Interviewer: The target is adenylate cyclase from Actinoplanes, possibly a single domain of it: MQRIEVTEDGFTLTVVEEARYSVFGNEVYPRRTSVTEQPWDDIYRIRLTKVDWWPEEPPRICLEVDLTYGEYFEVTEDAEGFGEAVAEICRQVGVPVPDWTAVPDGGLEIL

The starting antibody Fv, numbered sequentially along each chain, is: VH: QVQLQQSGAELMKPGASVKISCKATGYTSKISFFEWVKQRPGHGLEWIGEILPLNGVTHYNEKFKGKATFTADKSSNTAYMQLSSLTSEDSAVYYCARKEPGDDTDEYYWGQGTSVTVSS VL: DIKMTQSPSSMYASLGERVTITCKASQDISSWLNWFQQKPGKSPKTLIYRASNLADGVPSRFSGSGSGQDYSLTISSLEYEDMGIYYCLQSYKRPYTFGSGTKLEIK

Predicted starting complex, target first:
């Protein structure tokens, strides 16, 4: 599970990994919560990208955030707060929210 | 209080280059673009392009590609526009403008303008 | 590029008159339209953003309306201080483009 929240200074990405159990009911991997705070200063580019995993299902939209150091984040549209985060980034930049259906294969640059 | 302060008027010779500055103060948004606009007498307003000081991203109107070059200084929240190979058609008032997005607001604030005069 | 067709190019109006200026975009701009006022020797001043929202400090006699391709700026009761040139700007799709302007003079 992912949750994204956009702030005036950047964004916060929360990732929750659920606990895993053996077939005997023993916990083999604990529930883990990770929080990343990402300032605007370190961001090089933000794009909407399209992922087509299965031919019989509609493509999934991702928010791809590239960092100045060469690292990147991908946040899928299933993340909590995804739509609100895209809208808030666009509001802060001062541009309209892109048409999700018109996202090209090379992605659509927001920032 | 949001303000945009531009550099002073320039009297230039043909073929020279000029660099205009626009300093923003009171601005809380970090990811809002500086817009550059040209106004010649009798020609209205033309969008030249924009730059984001945070990461240096630029977008140019194709009409001004090769004429205008944007740079910025993130630490001073200042944008620069250089106009190259000046001709009399470059004589104009140049404005910078920038949005300060807030709760239900998205209005542009404008600099005072910089007059560039190219003697023929 | 999105073409903005602004009309009229100039007009005379009387104090207290209702004035309407229009801008038509060559395609749908989803209300990403701004209206500016410019007085002689001054920089532009924002009147309306997002087609219908009154900018801070702008008198309530100014209003904006429209959607899609067709937008209007209205001054409900013209005052002497409203003389100047009015411009629209679409900020929907780059390159951003202005209307050609409307010069408003009082009889």
């Amino acid at each position: 599970m992912q949750r994204i929240e956009v702030t005036e200074d950047g964004f916060t990405l929360t990732v929750v990994e659920e606990a895993r159990y053996s077939v005997f009911g023993n916990e083999v991997y604990p529930r883990r919560t990770s929080v990343t705070e990402q300032p605007w200063d370190d961001i090089y580019r933000i794009r909407l990208t399209k992922v087509d995993w299965w031919p019989e299902e509609p493509p999934r939209i991702c928010l791809e955030v590239d960092l100045t150091y060469g690292e990147y984040f991908e946040v899928t549209e299933d993340a909590e707060g995804f739509g609100e985060a895209v809208a808030e980034i666009c509001r802060q930049v001062g541009v309209p929210v892109p048409d999700w259906t018109a996202v090209p294969d090379g992605g659509l640059e927001i920032l | 209080q949001v303000q945009l302060q531009q550099s002073g008027a320039e009297l230039m010779k043909p073929g020279a280059s000029v660099k205009i500055s626009c300093k923003a103060t009171g601005y809380t948004s970090k990811i809002s673009f500086f817009e550059w606009v040209k106004q010649r007498p009798g020609h209205g307003l033309e969008w030249i392009g924009e730059i984001l000081p945070l990461n240096g991203v630029t977008h140019y109107n194709e009409k001004f590609k090769g004429k205008a070059t944007f740079t910025a200084d993130k630490s001073s929240n200042t944008a620069y526009m250089q106009l190259s190979s000046l001709t009399s058609e470059d004589s104009a008032v140049y404005y910078c403008a920038r949005k300060e997005p807030g709760d239900d607001t998205d209005e542009y604030y404008w600099g005072q303008g910089t007059s560039v005069t190219v003697s023929s | 590029d999105i073409k903005m067709t602004q009309s009229p190019s100039s007009m005379y109006a009387s104090l207290g008159e209702r004035v309407t200026i229009t801008c038509k975009a060559s395609q749908d701009i989803s209300s990403w339209l701004n209206w500016f006022q410019q007085k002689p020797g001054k920089s532009p001043k924002t009147l309306i953003y997002r087609a219908s929202n009154l900018a801070d400090g702008v008198p309530s006699r100014f209003s904006g309306s429209g959607s899609g391709q067709d937008y209007s700026l209205t001054i409900s009761s013209l005052e002497y201080e409203d003389m100047g040139i009015y411009y629209c700007l679409q900020s929907y799709k780059r390159p951003y483009t202005f209307g050609s302007g409307t010069k408003l003079e009082i009889k």

Designer: Every structure and effect here is computed, and none is measured.

Interviewer: The first trial changes H:Ser29 to Val and H:Leu54 to Phe in the heavy chain, and L:Trp32 to Gln in the light chain. What happens?

Designer: The predicted effect is negative. Originally, H:Ser29 hydrogen-bonds to the backbone of the target's Gln92, H:Leu54 rests against its Trp40 and Asp41, and L:Trp32 covers its Gly94, Val95 and Pro96. The variant has no reliable placement, and no single substitution can be blamed. The starting design remains the template.

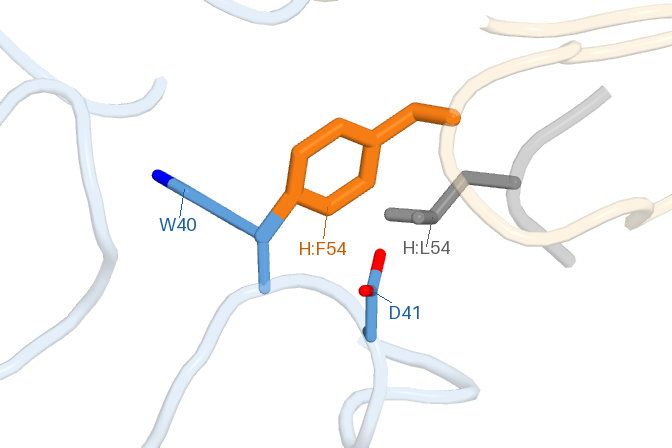
H:Leu54 to Phe beside the target's Trp40 and Asp41, with the old side chain gray, the new one orange and target residues blue. Here and below, any dashes link polar atoms that lie close in one sampled model; the text counts only contacts that most of the models share.

Interviewer: What about H:Ile31 to Leu, in CDR-H1?

Designer: It is predicted to bind more tightly and becomes the template. Like isoleucine, leucine lies against the target's helical residues Trp40, Gln92 and Val93. Its different branching may fit this largely nonpolar patch better, though the contacts don't explain the gain: H:Phe33 actually leaves the target's Val93, and H:Asn55 loses a hydrogen bond to the target's Tyr44 backbone.

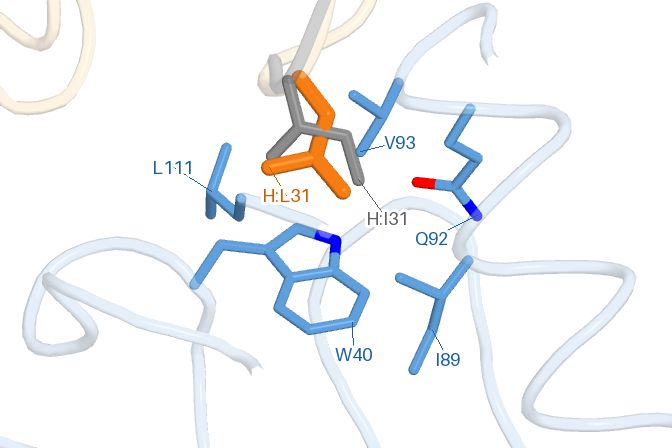
H:Ile31 to Leu among the target's Trp40, Ile89, Gln92, Val93 and Leu111.

Interviewer: And H:Ser29 to Asp, in the same loop?

Designer: That is a poorer predicted binder. The serine has no stable target contact in this template, and the aspartate variant cannot be placed with confidence, so the cause is unclear.

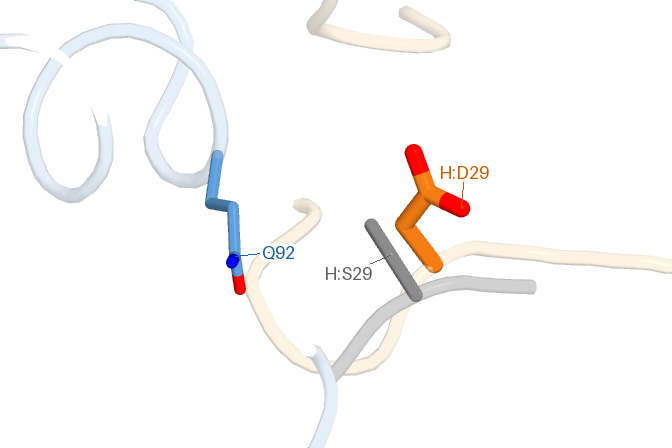
H:Ser29 to Asp near the target's Gln92.

Interviewer: How does H:Leu31 to Asp fare?

Designer: It is predicted to be severely damaging. Leucine's packing against the target's Trp40, Gln92 and Val93 gives way to no dependable arrangement. Burying a carboxylate against tryptophan and valine probably costs too much, since it must shed water with little in return.

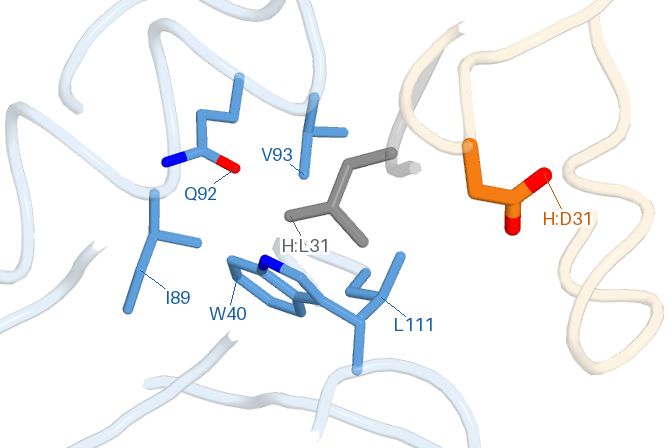
H:Leu31 to Asp amid the target's Trp40, Ile89, Gln92, Val93 and Leu111.

Interviewer: What does H:Gly102 to Phe do in CDR-H3?

Designer: It is predicted to be tolerated, with no real change, so the template stays. Glycine and phenylalanine both only graze the target's Arg91, suggesting that the ring finds room but nothing to grip.

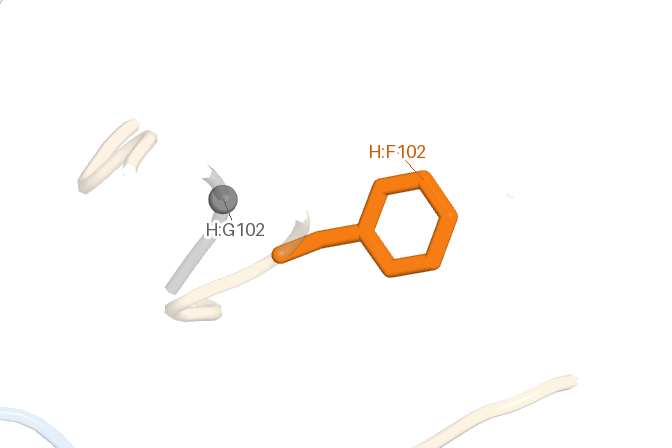
H:Gly102 to Phe, with no target residue near enough to draw.

Interviewer: Back in CDR-H1, what about H:Lys30 to Tyr?

Designer: The variant is less likely to bind, by the model. Lysine lies along the target's Trp40, whereas tyrosine yields no trustworthy complex. The target's Glu8, Asp9 and Asp41 are nearby, so the lost positive charge may matter.

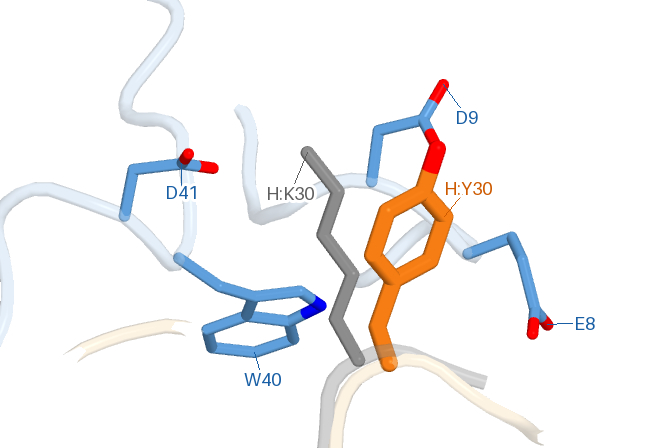
H:Lys30 to Tyr near the target's Glu8, Asp9, Trp40 and Asp41.

Interviewer: And H:Pro101 to Tyr, in CDR-H3?

Designer: The predicted effect is neutral, and proline stays. It merely brushes the target's Arg91, while tyrosine packs against both Arg91 and Glu8. H:Lys30 also reaches the target's Asp41 and H:Asn55 regains its backbone bond, but H:Lys99 loses a hydrogen bond to the target's Gly94 backbone. The gains and the loss may cancel.

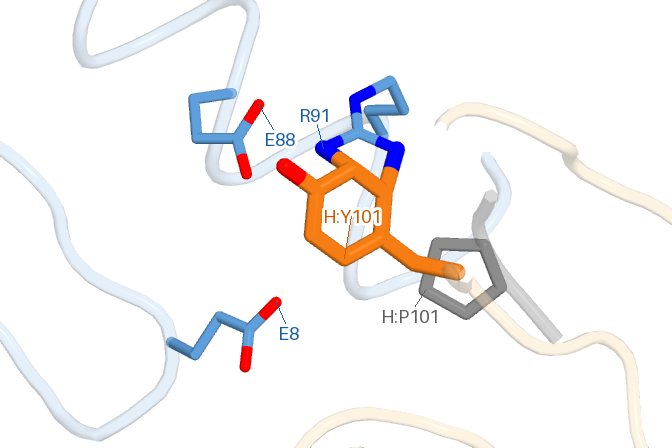
H:Pro101 to Tyr with the target's Glu8, Glu88 and Arg91.

Interviewer: What comes of H:Leu54 to Asp, in CDR-H2?

Designer: It is predicted to bind far more weakly. Leucine sits against the target's Trp40 and Asp41, and with aspartate no convincing complex emerges. The substitution presumably removes nonpolar cover from the tryptophan while bringing like charges together.

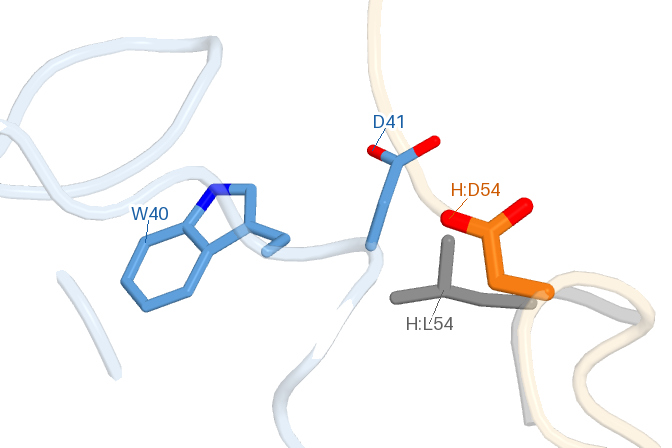
H:Leu54 to Asp, overlaid on the earlier design's pose, beside the target's Trp40 and Asp41.

Interviewer: In CDR-L3, how does L:Tyr92 to Asp compare?

Designer: It is a poorer predicted binder. Tyrosine packs against the target's Pro96, which aspartate scarcely reaches. Aromatic rings pair well with proline, and that loss apparently outweighs H:Asn55 recovering its backbone bond and H:Pro101 settling against the target's Arg91.

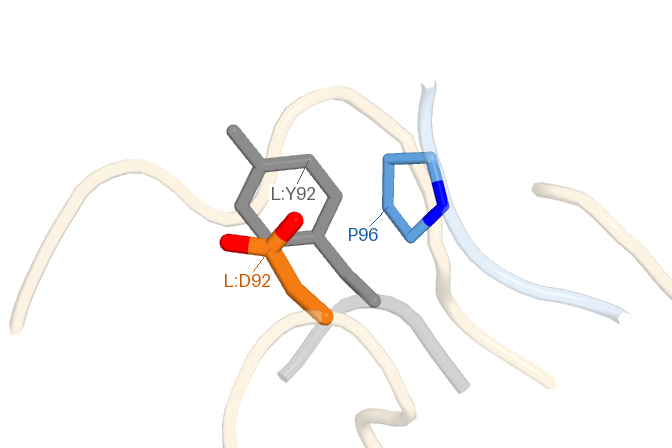
L:Tyr92 to Asp next to the target's Pro96.

Interviewer: Suppose H:Lys30 to Thr, H:Leu31 to Ile and L:Tyr96 to His come together?

Designer: The predicted effect is strongly negative, and the model finds no secure placement. In the template, H:Lys30 and H:Leu31 both meet the target's Trp40, while L:Tyr96 skims its Val95. The trial removes a positive charge and undoes the earlier leucine gain, but each substitution's share is unknown.

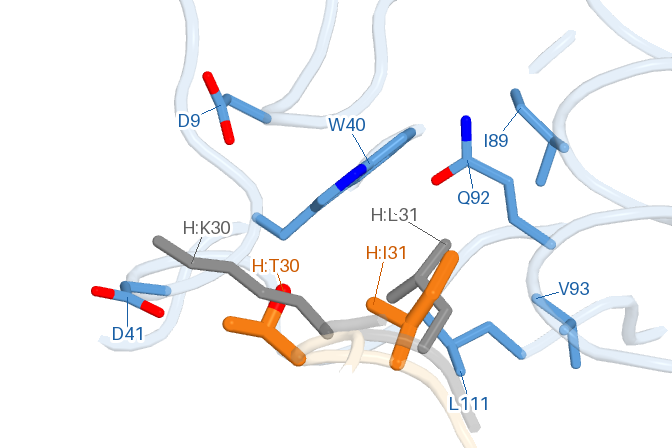
H:Leu31 to Ile and H:Lys30 to Thr, with target residues including Asp9, Trp40, Asp41, Gln92 and Val93.

Interviewer: And H:Leu31 to Ile with H:Asp103 to Tyr and L:Tyr96 to His?

Designer: That is much less likely to bind, by the model, again without a reliable placement, although H:Lys30 is intact. H:Asp103 has no lasting target contact in the template, and L:Tyr96 very little. Isoleucine permits a complex in the starting design, so the other substitutions probably contribute, though they cannot be separated.

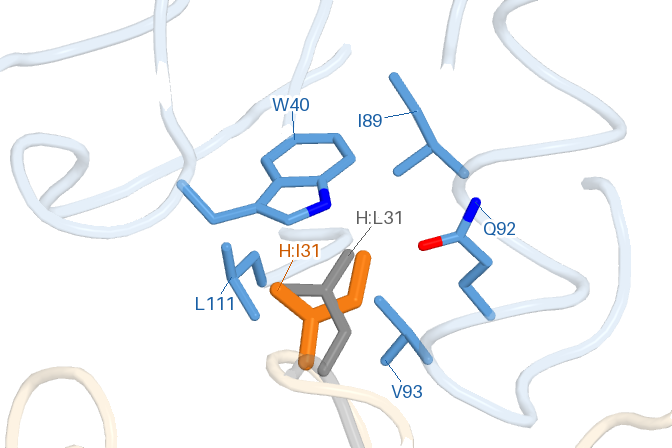
H:Leu31 to Ile surrounded by the target's Trp40, Ile89, Gln92, Val93 and Leu111.

Interviewer: What about H:Asp106 to Val, in CDR-H3?

Designer: It is predicted to be advantageous and joins H:Leu31 in the template. Aspartate makes no consistent contact, whereas valine packs against the target's Gly94. Glycine leaves the backbone of that loop accessible, and a compact nonpolar group plausibly lies there more comfortably than a charge.

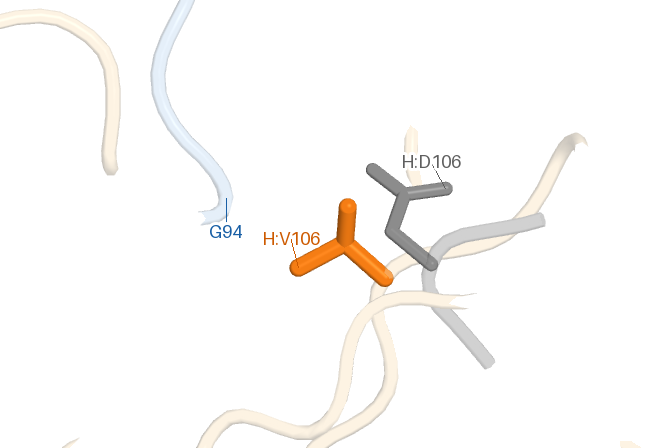
H:Asp106 to Val beside the target's Gly94.

Interviewer: How does H:Lys30 to Asn fare?

Designer: It is predicted to be very damaging. In this template lysine forms a salt bridge with the target's Asp9, and the asparagine variant has no credible placement. Tyrosine, threonine and asparagine all lack the charge, which suggests this acidic patch prefers a long, positive side chain.

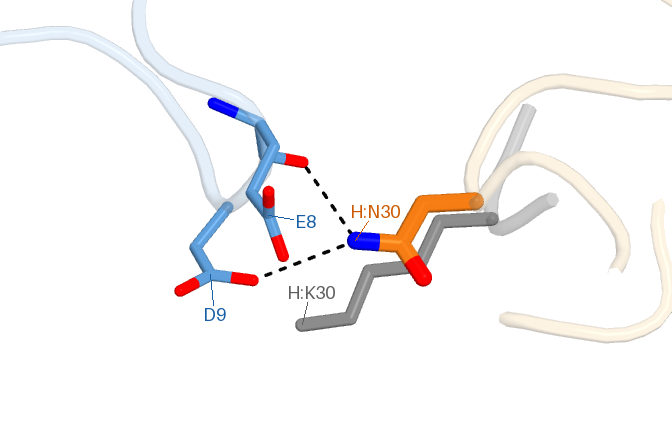
H:Lys30 to Asn near the target's Glu8 and Asp9.

Interviewer: And L:Ser91 to Phe, in CDR-L3?

Designer: It is predicted to be tolerated, without enough change to be kept. Serine lightly touches the target's Pro96, and phenylalanine just grazes Pro96 and Gly94, while H:Pro101 gains packing on that glycine. The ring seems too peripheral to matter.

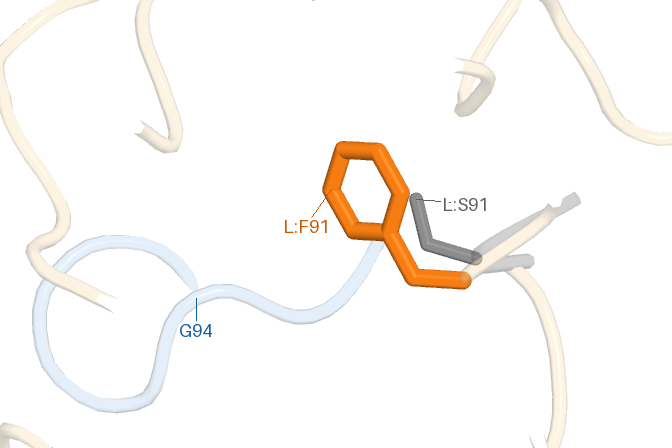
L:Ser91 to Phe near the target's Gly94.

Interviewer: What happens with H:Pro101 to Ile?

Designer: It is predicted to bind more weakly. Proline here rests on the target's Gln92. Isoleucine instead meets the target's Arg91 and Gly94, and H:Val106 loses its hold on that glycine. Since tyrosine is tolerated in an earlier template, the trouble may be displacing the valine more than losing proline.

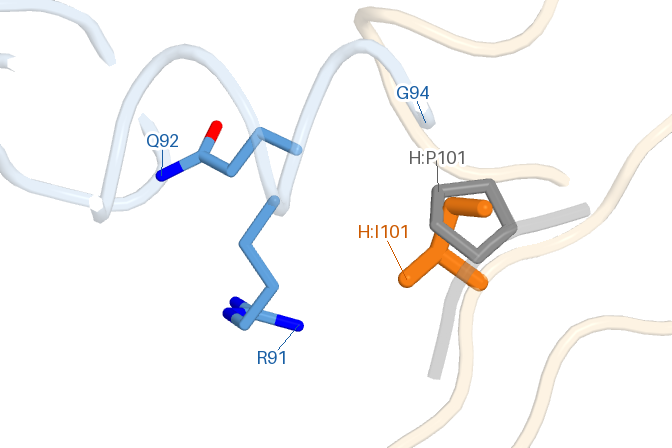
H:Pro101 to Ile with the target's Arg91, Gln92 and Gly94.

Interviewer: What about combining H:Gly102 to Ala, L:Ser91 to Asn and L:Arg94 to Lys?

Designer: The predicted effect is positive, and all three enter the template, although their own contacts dwindle. H:Gly102's backbone hydrogen bond to the target's Arg91 becomes a glancing touch, and L:Asn91 loses the serine's faint contact with the target's Pro96. L:Arg94 skims the target's Val93, Val95, Glu109 and Ile110, but lysine skims only Val95.

Elsewhere, H:Tyr27 gains a hydrogen bond to the target's Glu8, H:Lys30 a salt bridge to its Asp41, and H:Leu52 packing on its Leu111. H:Val57 leaves the target's Tyr44, and H:Lys74 loses its salt bridge to Asp41. A small resettling of the interface may explain the gain, but no one substitution can be credited.

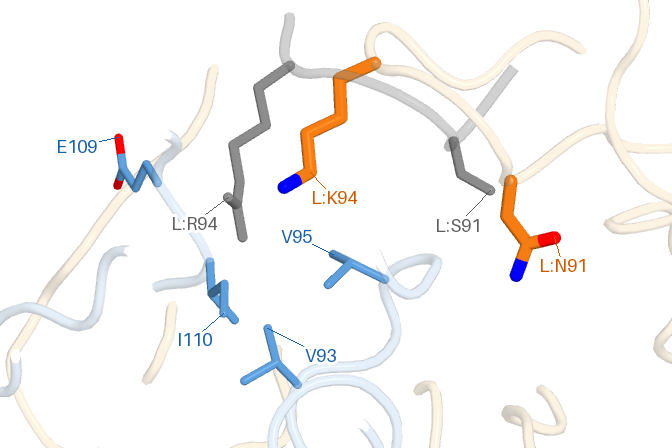
L:Arg94 to Lys and L:Ser91 to Asn near the target's Val93, Val95, Glu109 and Ile110.

Interviewer: And H:Thr105 to Ser, in CDR-H3?

Designer: The predicted effect is neutral, so threonine stays. Either residue makes only marginal contact with the target's Arg91, so the methyl group appears to do little.

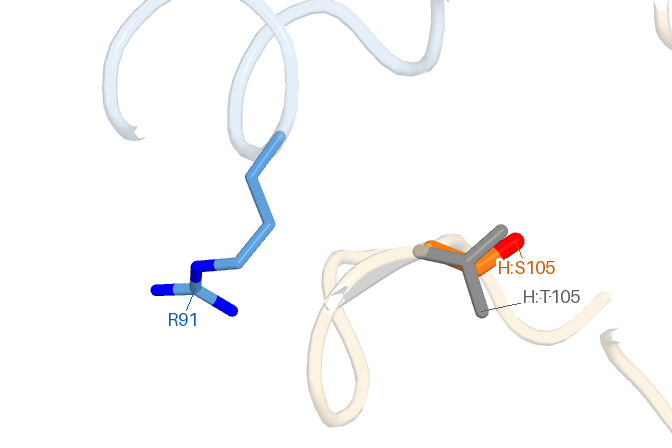
H:Thr105 to Ser near the target's Arg91.

Interviewer: Which design is best overall?

Designer: The template carrying H:Ile31 to Leu, H:Gly102 to Ala, H:Asp106 to Val, L:Ser91 to Asn and L:Arg94 to Lys. It is a far better predicted binder than the start, with moderate confidence in its modelled interface. Its sequence is: VH: QVQLQQSGAELMKPGASVKISCKATGYTSKLSFFEWVKQRPGHGLEWIGEILPLNGVTHYNEKFKGKATFTADKSSNTAYMQLSSLTSEDSAVYYCARKEPADDTVEYYWGQGTSVTVSS VL: DIKMTQSPSSMYASLGERVTITCKASQDISSWLNWFQQKPGKSPKTLIYRASNLADGVPSRFSGSGSGQDYSLTISSLEYEDMGIYYCLQNYKKPYTFGSGTKLEIK

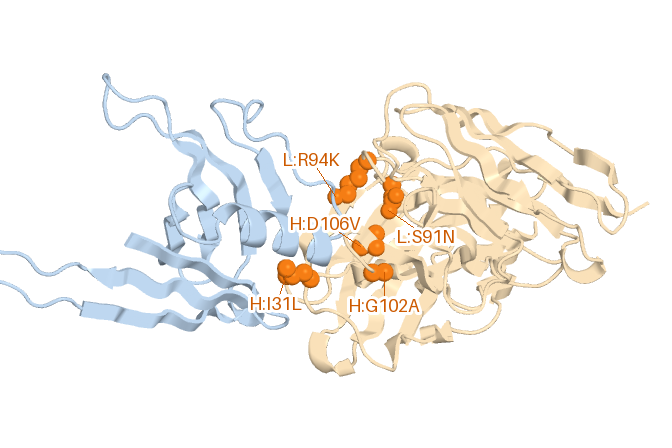
The whole final complex, with the target pale blue, the binder pale orange and side chains that differ from the start as orange spheres.

Interviewer: So what does this target want from a binder?

Designer: The predictions favor nonpolar cover for the target's Trp40 and Val93, with leucine at H:31 and H:54. Beside that, they favor a long, positive side chain at H:30, bridging the target's Asp9 and Asp41. On the target's loop from Gly94 to Pro96, they favor valine at H:106 and aromatic packing from L:Tyr92, accompanied by L:Trp32, which is never varied alone.

In the final model, H:Phe33 and H:Leu52 also cover the target's Leu111, H:Pro101 lies against its Arg91 and Gln92, and H:Tyr27, H:Asn55 and H:Asp103 supply hydrogen bonds.

The predictions disfavor aspartate at H:29, H:31, H:54 and L:92, uncharged replacements for H:Lys30, and isoleucine at H:101. Aromatic rings added at the fringe, at H:101, H:102 or L:91, bring no predicted gain.